# Antibody variants against a phage protein

A tyrosine on a loop of the target, a phage protein, lay at the centre of the modelled site, ringed by aromatic and aliphatic side chains of an antibody Fv. A glutamate sat beside it, and neighbouring strands supplied most of the remaining surface. Every statement about binding here rests on a prediction, with structures and outcomes alike computed rather than measured.

Target: MSNIDKQALTKVYVTKYALTEGPFSIDAEILYEGLMAVYSVNGYLNHVHGKDFWLTEQEALADCERRRQAKIKSLEKQKSKLEKMTFAIKEVLS

Starting Fv: VH: QVQLVQSGAEVKKPGASVKVSCKAFGYTFSRSVTHWVRQAPGQGLEWVGWIFILFDKTRYAQKFQGRVTMTRDTSISTAYMELSRLRSDDTAVYYCARLDSVPGVMLDSWGQGTMVTVSS VL: DIQMTQSPSSVSASVGDRVTIACQASQYIRIFLNWYQQRPGKAPQLLIYATSRLASGVPSRFSGSGSGTDFTLTINSLQPEDFATYYCQQWYKDTSTFGGGTKLEIK

The predicted pose of the binder on its target:
Amino acid sequence: MSNIDKQALTKVYVTKYALTEGPFSIDAEILYEGLMAVYSVNGYLNHVHGKDFWLTEQEALADCERRRQAKIKSLEKQKSKLEKMTFAIKEVLS
Amino acid sequence: QVQLVQSGAEVKKPGASVKVSCKAFGYTFSRSVTHWVRQAPGQGLEWVGWIFILFDKTRYAQKFQGRVTMTRDTSISTAYMELSRLRSDDTAVYYCARLDSVPGVMLDSWGQGTMVTVSS
Amino acid sequence: DIQMTQSPSSVSASVGDRVTIACQASQYIRIFLNWYQQRPGKAPQLLIYATSRLASGVPSRFSGSGSGTDFTLTINSLQPEDFATYYCQQWYKDTSTFGGGTKLEIK
């Protein structure tokens, strides 16, 4: 990899997959005035948008926590909905 | 299936403005980037600019600075390009095209084009 | 803005020929170069992205190569449907630019 190639890359912290595979850091190209990061994994190009990657570890970990809390809240709402569900058998006329 | 459907042809006089629409189907419009590209009759492709939908952020080719405005309405999955102070050399087919979040894909879906004719 | 110089502006060739089209960037763009095919009266279609990767459904007779500033599209064993105009496009950093195009005509 040439010096120009290495100088074009920025370390980013990806949180898109925080709640499945976990957050990770990787060297990426920054495009669209900072709103997209493009990186390569096993020869395949990937990209992420500005709410799915961060320039600091602190910001990324904060986003991971936001994602966790949002998911927990969503699951609690689903649980409550099921607990309150009632059933009445409807007759369907043919 | 991904589809971009543009507004119909326009005939304008010099000095007027035109606003072309581009309605998106079959993909997450809010996470995409829409590019606008024009082509004068018998000429090559010319990049006009992009709008990053999620952030309402735009960048225009230097040639169009001050005359072009790109906007979007996420509630109807529609991007717009408005070009002002039209002149005869703005006569062209205007295309919208998208960049999606799918890795390694650039301008892989194009609208059908909108002919804009500027004549006296 | 990054300028893209595409050559030749036109080429005449026969079915079965091998054709190469060149595209040169005014500054370093690494691998961020696409190729498009445009048939008369139609919107452009993505042919190759990221220098060498074939878009879905593109025949293997098309190939792309290069890096940095110098890029090449190659069509091996030219077919009748390949007579069209070809454009390169850079998408490095914040802006995009097309080459001037290469019209491929039947000889």

Numbering runs sequentially along each chain. Antibody residues are marked heavy or light, and all others belong to the target. Each design was made from, and compared with, the best one so far, called the reference.

Design 1. Heavy P103T, in CDR-H3, was predicted to boost binding and became the reference. Threonine lay against target Leu45, as proline had. Nearby, the backbone hydrogen bond to His47 passed from heavy Ser101 to heavy Val102, heavy Val105 reached Val38 and light Arg53 reached Leu45, although some packing on His49 and Leu31 was lost. Removing the rigid proline may have let the loop settle better against the strands.

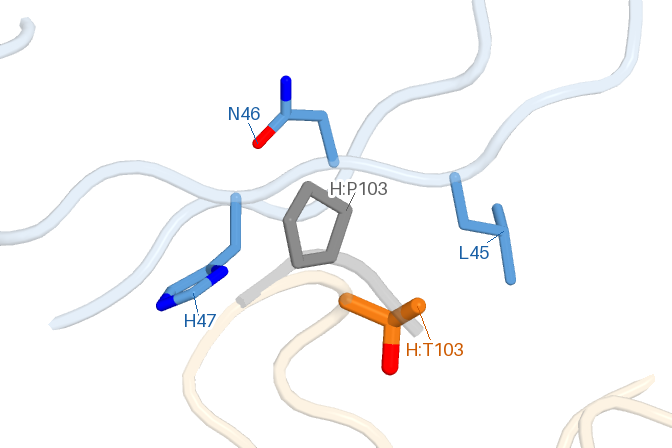
Heavy P103T near target Leu45, Asn46 and His47, with the old side chain gray, the new one orange and target residues blue. Here and below, any dashes link polar atoms that lie close in one sampled model; a bond that most other predictions lack is treated as absent in the text.

Design 2. Heavy V102S, in CDR-H3, was predicted to be harmless, and the reference stood. The hydrogen bond to target His47 came from the backbone, so serine could make it too. Light Trp91 regained contact with Leu31, to no evident benefit.

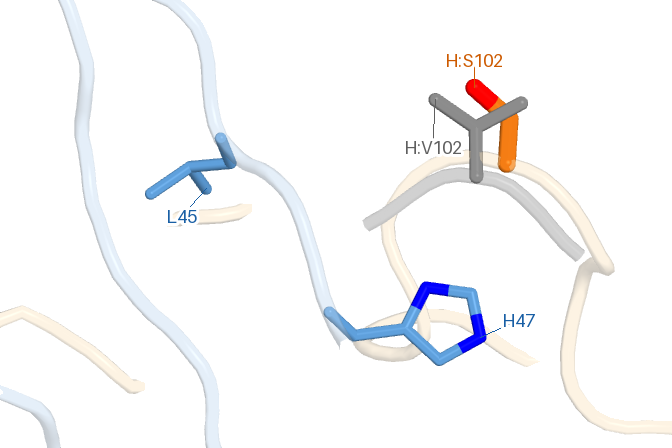
Heavy V102S near target Leu45 and His47.

Design 3. Light Y92G, in CDR-L3, came out ahead in the prediction and was carried forward. Tyrosine had only grazed target Ala8 and Glu29, and glycine just brushed Leu31. The ring had contributed little contact, but the contacts did not explain why removing it helped.

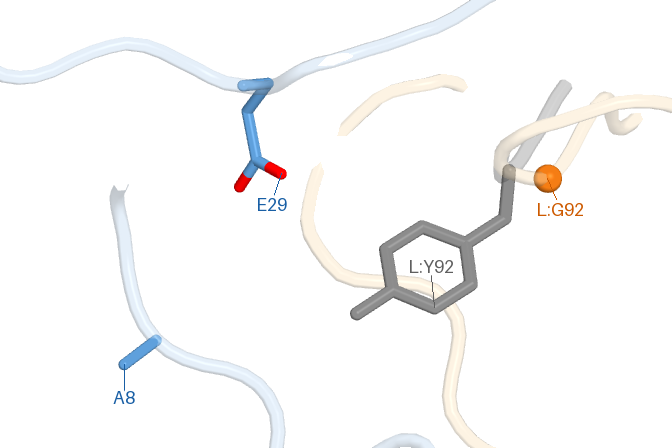
Light Y92G near target Ala8 and Glu29.

Design 4. With heavy F52V, in CDR-H2, predicted binding was much weaker. Phenylalanine had spanned target Tyr32, Leu35, Met36 and His49, whereas valine reached only Tyr32 and Leu35. Heavy His35 and heavy Trp50 also lost some packing. A short branched side chain was probably too small to cover this broad patch.

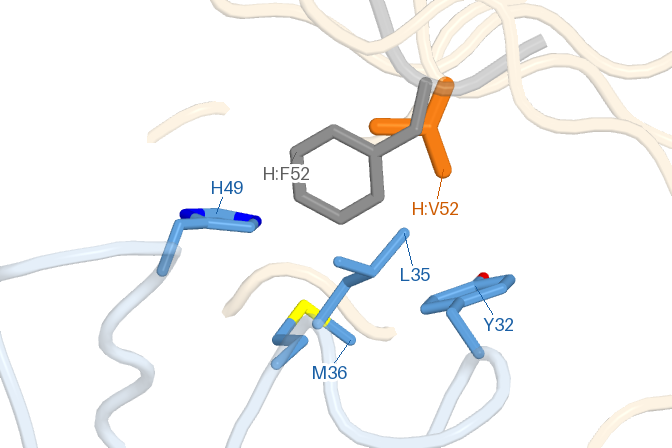
Heavy F52V near target Tyr32, Leu35, Met36 and His49.

Design 5. Heavy R31Y (CDR-H1), heavy G104N (CDR-H3) and light R30L (CDR-L1) were together predicted to destabilize the complex severely. In the reference, heavy Arg31 had formed a salt bridge with target Asp52 and light Arg30 with Glu29, while heavy Gly104 skimmed Met36, Val38 and His47. The variant could not be placed reliably, and no single replacement could be blamed.

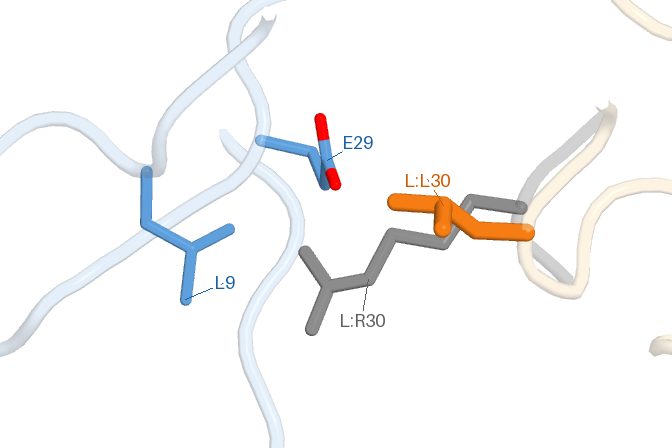
Light R30L near target Leu9 and Glu29, with the variant laid onto the earlier design's pose.

Design 6. Heavy G104I was predicted to diminish binding greatly. Isoleucine pressed against target Val38 and His47, which glycine had hardly touched, but heavy Val105 lost its packing on Val38, heavy His35 on Tyr32 and light Asp94 on Glu33. The added bulk, or the loss of glycine's backbone freedom, may have unseated the surrounding loops.

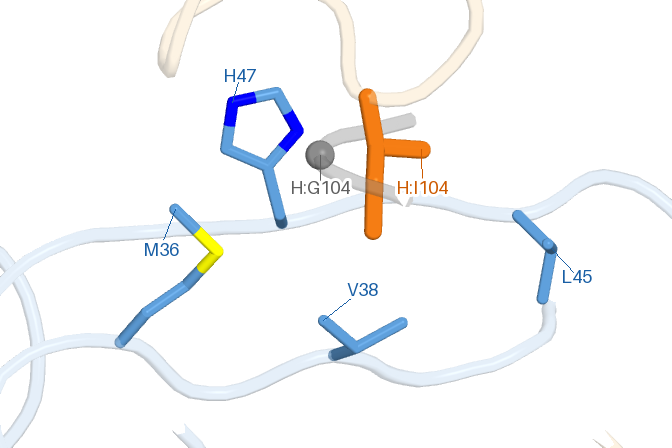
Heavy G104I near target Met36, Val38, Leu45 and His47.

Design 7. Heavy D100R, in CDR-H3, came out far behind in the prediction. Aspartate had made only glancing contact with target His47, and the variant gave no dependable pose, so contacts offered no explanation. A longer side chain of opposite charge may have disturbed the loop itself.

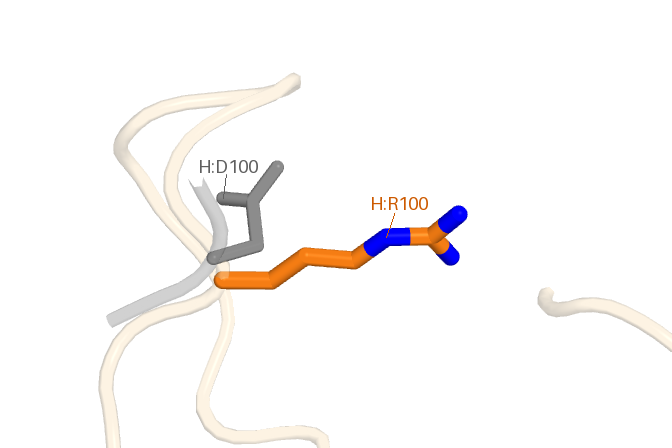
Heavy D100R, with no target residue close enough to be drawn.

Design 8. Heavy V102S, now on the reference carrying light Gly92, left predicted binding about the same and was not kept. The backbone bond to target His47 again survived, suggesting that valine's side chain added little.

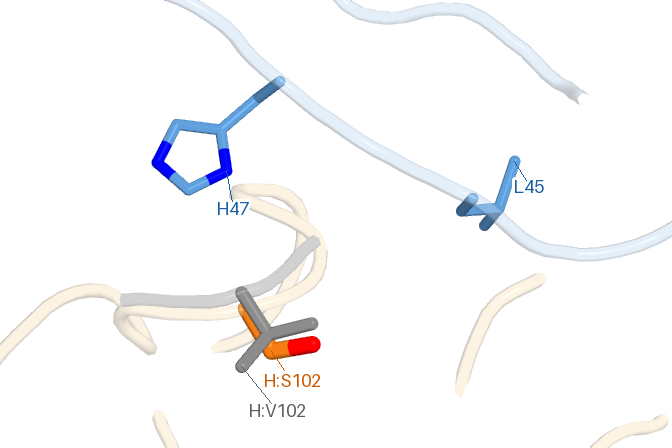
Heavy V102S beside target Leu45 and His47.

Design 9. Heavy R31S came out about level with the reference, which stayed in place. Serine gave up the salt bridge to target Asp52 and only brushed His49. That charge pair was apparently dispensable, as salt bridges often are where water competes for both partners.

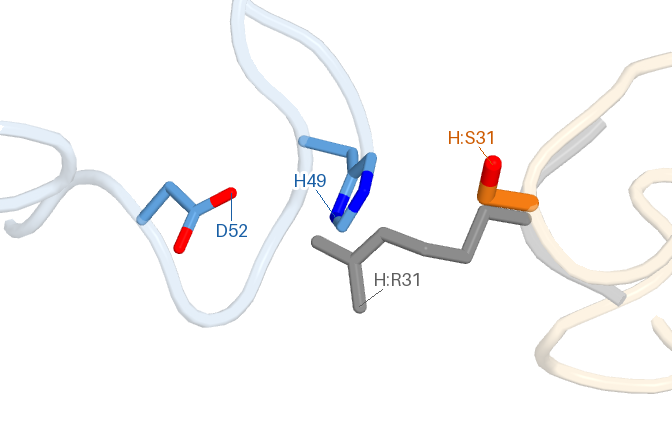
Heavy R31S near target His49 and Asp52.

Design 10. Heavy V102P was predicted to be harmful. The backbone bond to target His47 persisted, and heavy Ser101 also bonded to that residue, so no lost contact accounted for the result. Since valine and serine were both tolerated, proline's constraint on the backbone was a plausible cause.

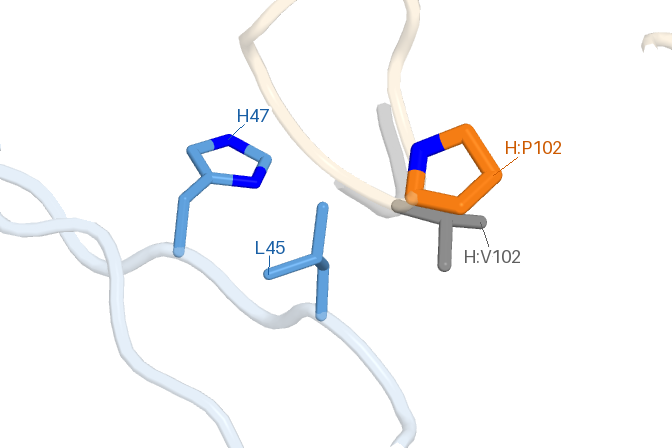
Heavy V102P near target Leu45 and His47.

Design 11. Predicted binding was weaker with light R30Q. Arginine's salt bridge to target Glu29 gave way to faint contact with Ala8 and Glu29. Glutamine is long and polar but neutral, which suggested that the positive charge had been useful here.

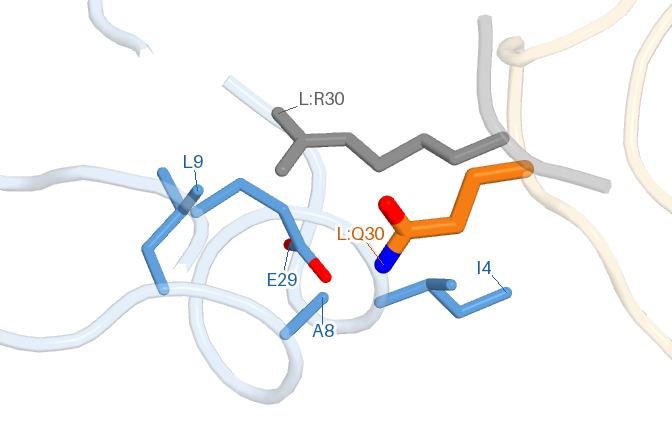
Light R30Q near target Ile4, Ala8, Leu9 and Glu29.

Design 12. Light R30H came out behind in the prediction. Histidine lost the salt bridge to target Glu29 and merely grazed Asp5. Being shorter and mostly uncharged, it probably could not stand in for arginine beside these acidic residues.

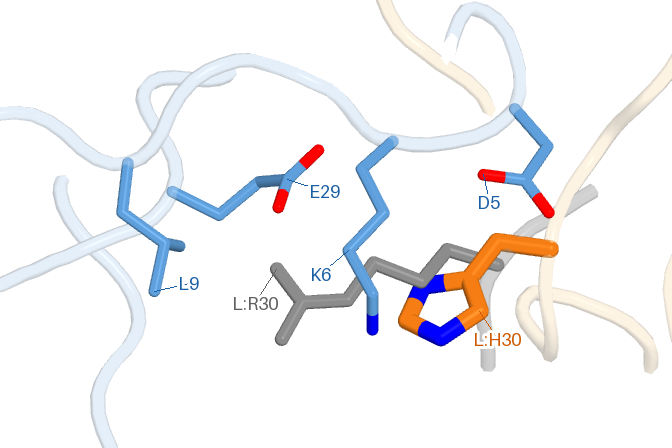
Light R30H near target Asp5, Lys6, Leu9 and Glu29.

Design 13. Heavy W50L, in CDR-H2, was predicted to be very harmful. Tryptophan had covered target Tyr32 and Glu33, while leucine touched only Tyr32. That tyrosine also lost its contacts with heavy Val33 and heavy His35, including the hydrogen bond to the latter. New hydrogen bonds from heavy Arg59 and heavy Gly104 did not compensate. The broad indole ring appeared to shape the pocket around the tyrosine.

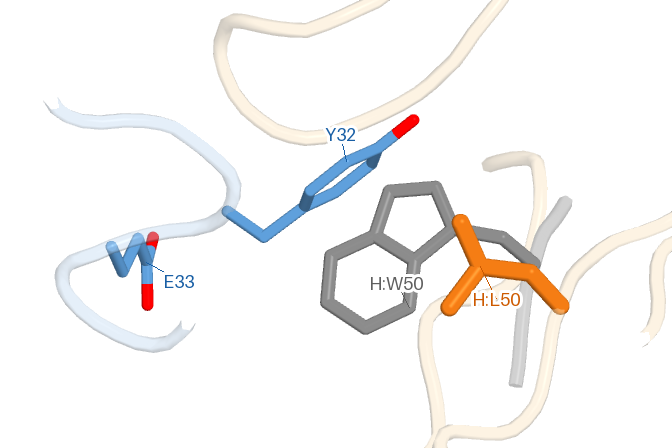
Heavy W50L near target Tyr32 and Glu33.

Design 14. Light R30Y and light F32V (CDR-L1), combined with light R53Y (CDR-L2), were predicted to diminish binding. Light Tyr30 rested on target Leu9 instead of pairing with Glu29. Light Val32 scarcely reached Glu29 and Leu31, where phenylalanine had lain against Glu29 and Val38. Light Tyr53 kept the hydrogen bond to the Gly43 backbone but left Leu45. These losses seemingly outweighed new contacts from heavy Val105 and light Ile31, though each replacement's share was unresolved.

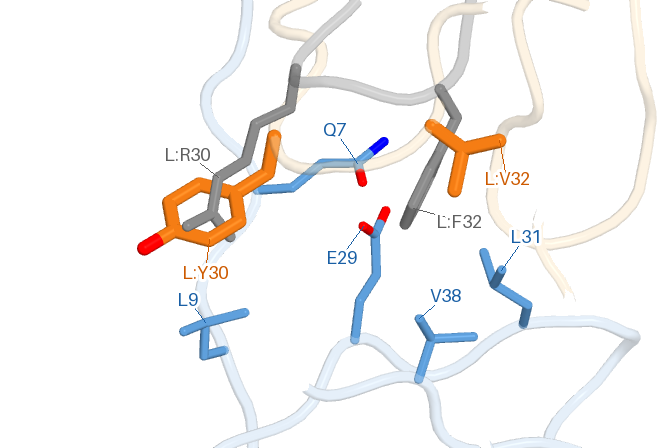
Light R30Y and light F32V near target Gln7, Leu9, Glu29, Leu31 and Val38.

Design 15. Heavy K57T, in CDR-H2, was predicted to destabilize the complex greatly. Lysine had paired its charge with target Glu33 while lying against Leu35. No trustworthy pose emerged for the variant, but a short, neutral threonine was unlikely to fill both roles.

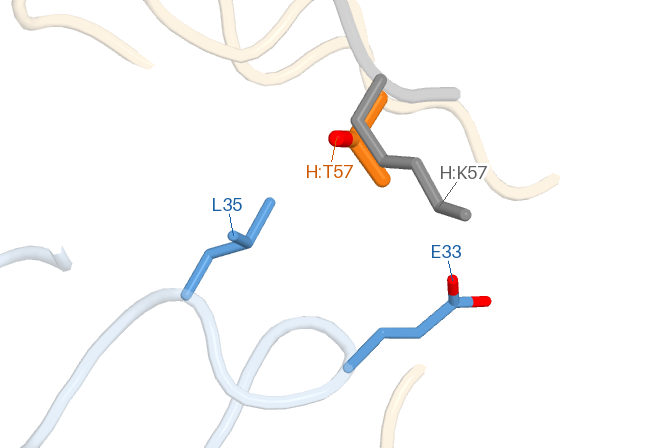
Heavy K57T near target Glu33 and Leu35, with the variant laid onto the earlier design's pose.

Design 16. Heavy V33I (CDR-H1), heavy F52Y (CDR-H2) and light Y28V (CDR-L1) were jointly predicted to be helpful, and all entered the reference. Heavy Ile33 kept target Tyr32 and extended to Met36. Heavy Tyr52 preserved phenylalanine's packing and added hydrogen bonds to His49 and the Leu35 backbone. Heavy Arg31 and heavy Leu54 also gained contact with His49, while light Val28 gave up tyrosine's contact with Ile4. A fuller pocket and a well-placed hydroxyl were plausible reasons, but no replacement was tested alone.

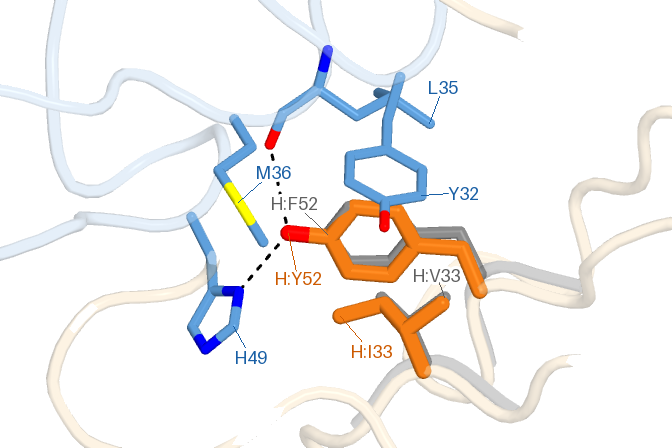
Heavy F52Y and heavy V33I near target Tyr32, Leu35, Met36 and His49.

Design 17. With heavy R59M (CDR-H2), light A50L (CDR-L2) and light G92V (CDR-L3), predicted binding was far weaker. Heavy Arg59 had formed a salt bridge with target Glu33, while light Ala50 and light Gly92 had lightly touched Leu45 and Leu31, respectively. The variant's placement was too uncertain to interpret. Lost charge, crowding or both could have been responsible.

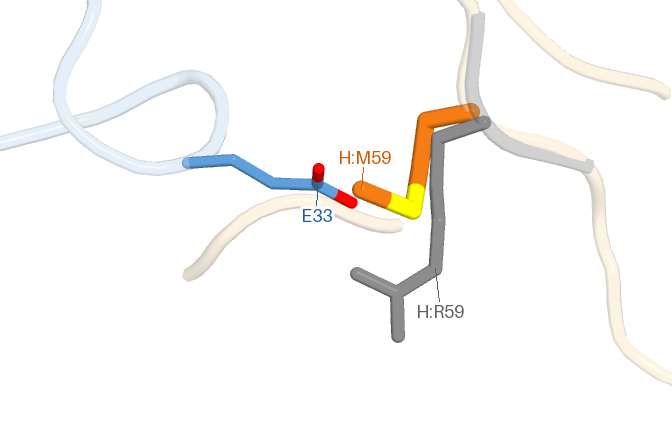
Heavy R59M near target Glu33, with the variant laid onto the earlier design's pose.

Design 18. Heavy T103V came out behind in the prediction. Valine still lay against target Leu45, while elsewhere heavy Leu54 left His49 and light Arg30 paired with Asp5. Threonine had thus outranked both proline and the similarly shaped valine, hinting that its hydroxyl mattered, although no hydrogen bond to the target showed why.

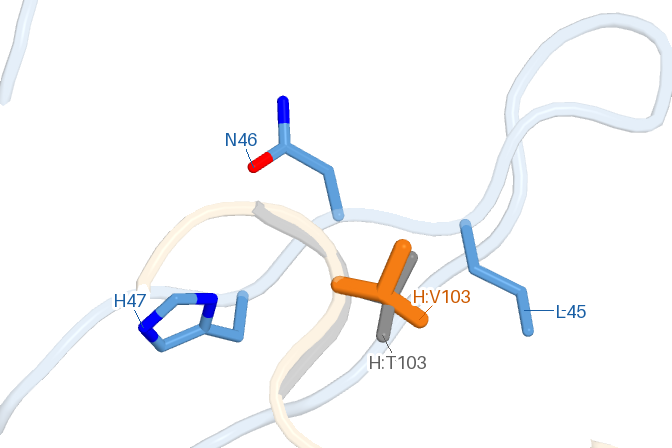
Heavy T103V near target Leu45, Asn46 and His47.

Design 16 was the best overall, with a confidently modelled interface and much stronger predicted binding than the start. It carried heavy V33I, F52Y and P103T, together with light Y28V and Y92G.

Final Fv: VH: QVQLVQSGAEVKKPGASVKVSCKAFGYTFSRSITHWVRQAPGQGLEWVGWIYILFDKTRYAQKFQGRVTMTRDTSISTAYMELSRLRSDDTAVYYCARLDSVTGVMLDSWGQGTMVTVSS VL: DIQMTQSPSSVSASVGDRVTIACQASQVIRIFLNWYQQRPGKAPQLLIYATSRLASGVPSRFSGSGSGTDFTLTINSLQPEDFATYYCQQWGKDTSTFGGGTKLEIK

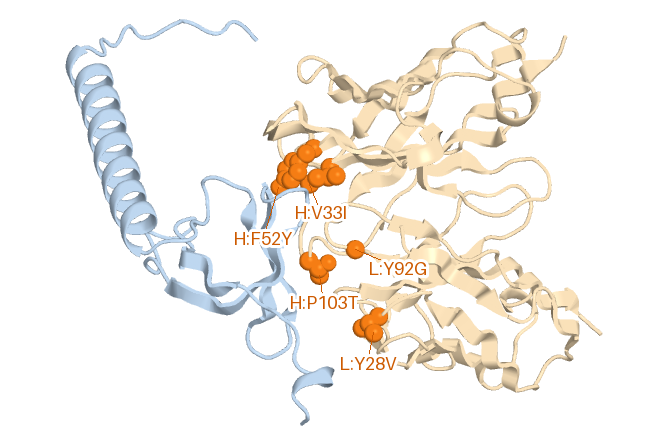
The whole final complex, with the target pale blue, the binder pale orange and side chains that differ from the start as orange spheres.

The predictions favored a well-filled pocket around target Tyr32 and its neighbours Leu35 and Met36. This called for large aromatics at heavy 50 and 52, accompanied in the best design by heavy Ile33, heavy Leu99 and a hydrogen bond from heavy His35. Beside the pocket, Glu33 was best met by long, positive side chains at heavy 57 and, less certainly, heavy 59. Along the strands bearing Val38, Leu45 and His47, the favored CDR-H3 had aspartate at heavy 100, a backbone hydrogen bond from heavy 102, threonine at heavy 103 and glycine at heavy 104. Glycine was also preferred at light 92, and arginine at light 30, although its salt bridge to Glu29 was not among the final contacts.

Serine was tolerated at heavy 31 and 102. The predictions argued against shrinking the pocket's aromatics, removing the positive charges facing Glu33 and Glu29, and placing arginine at heavy 100, proline at heavy 102 or bulk at heavy 104.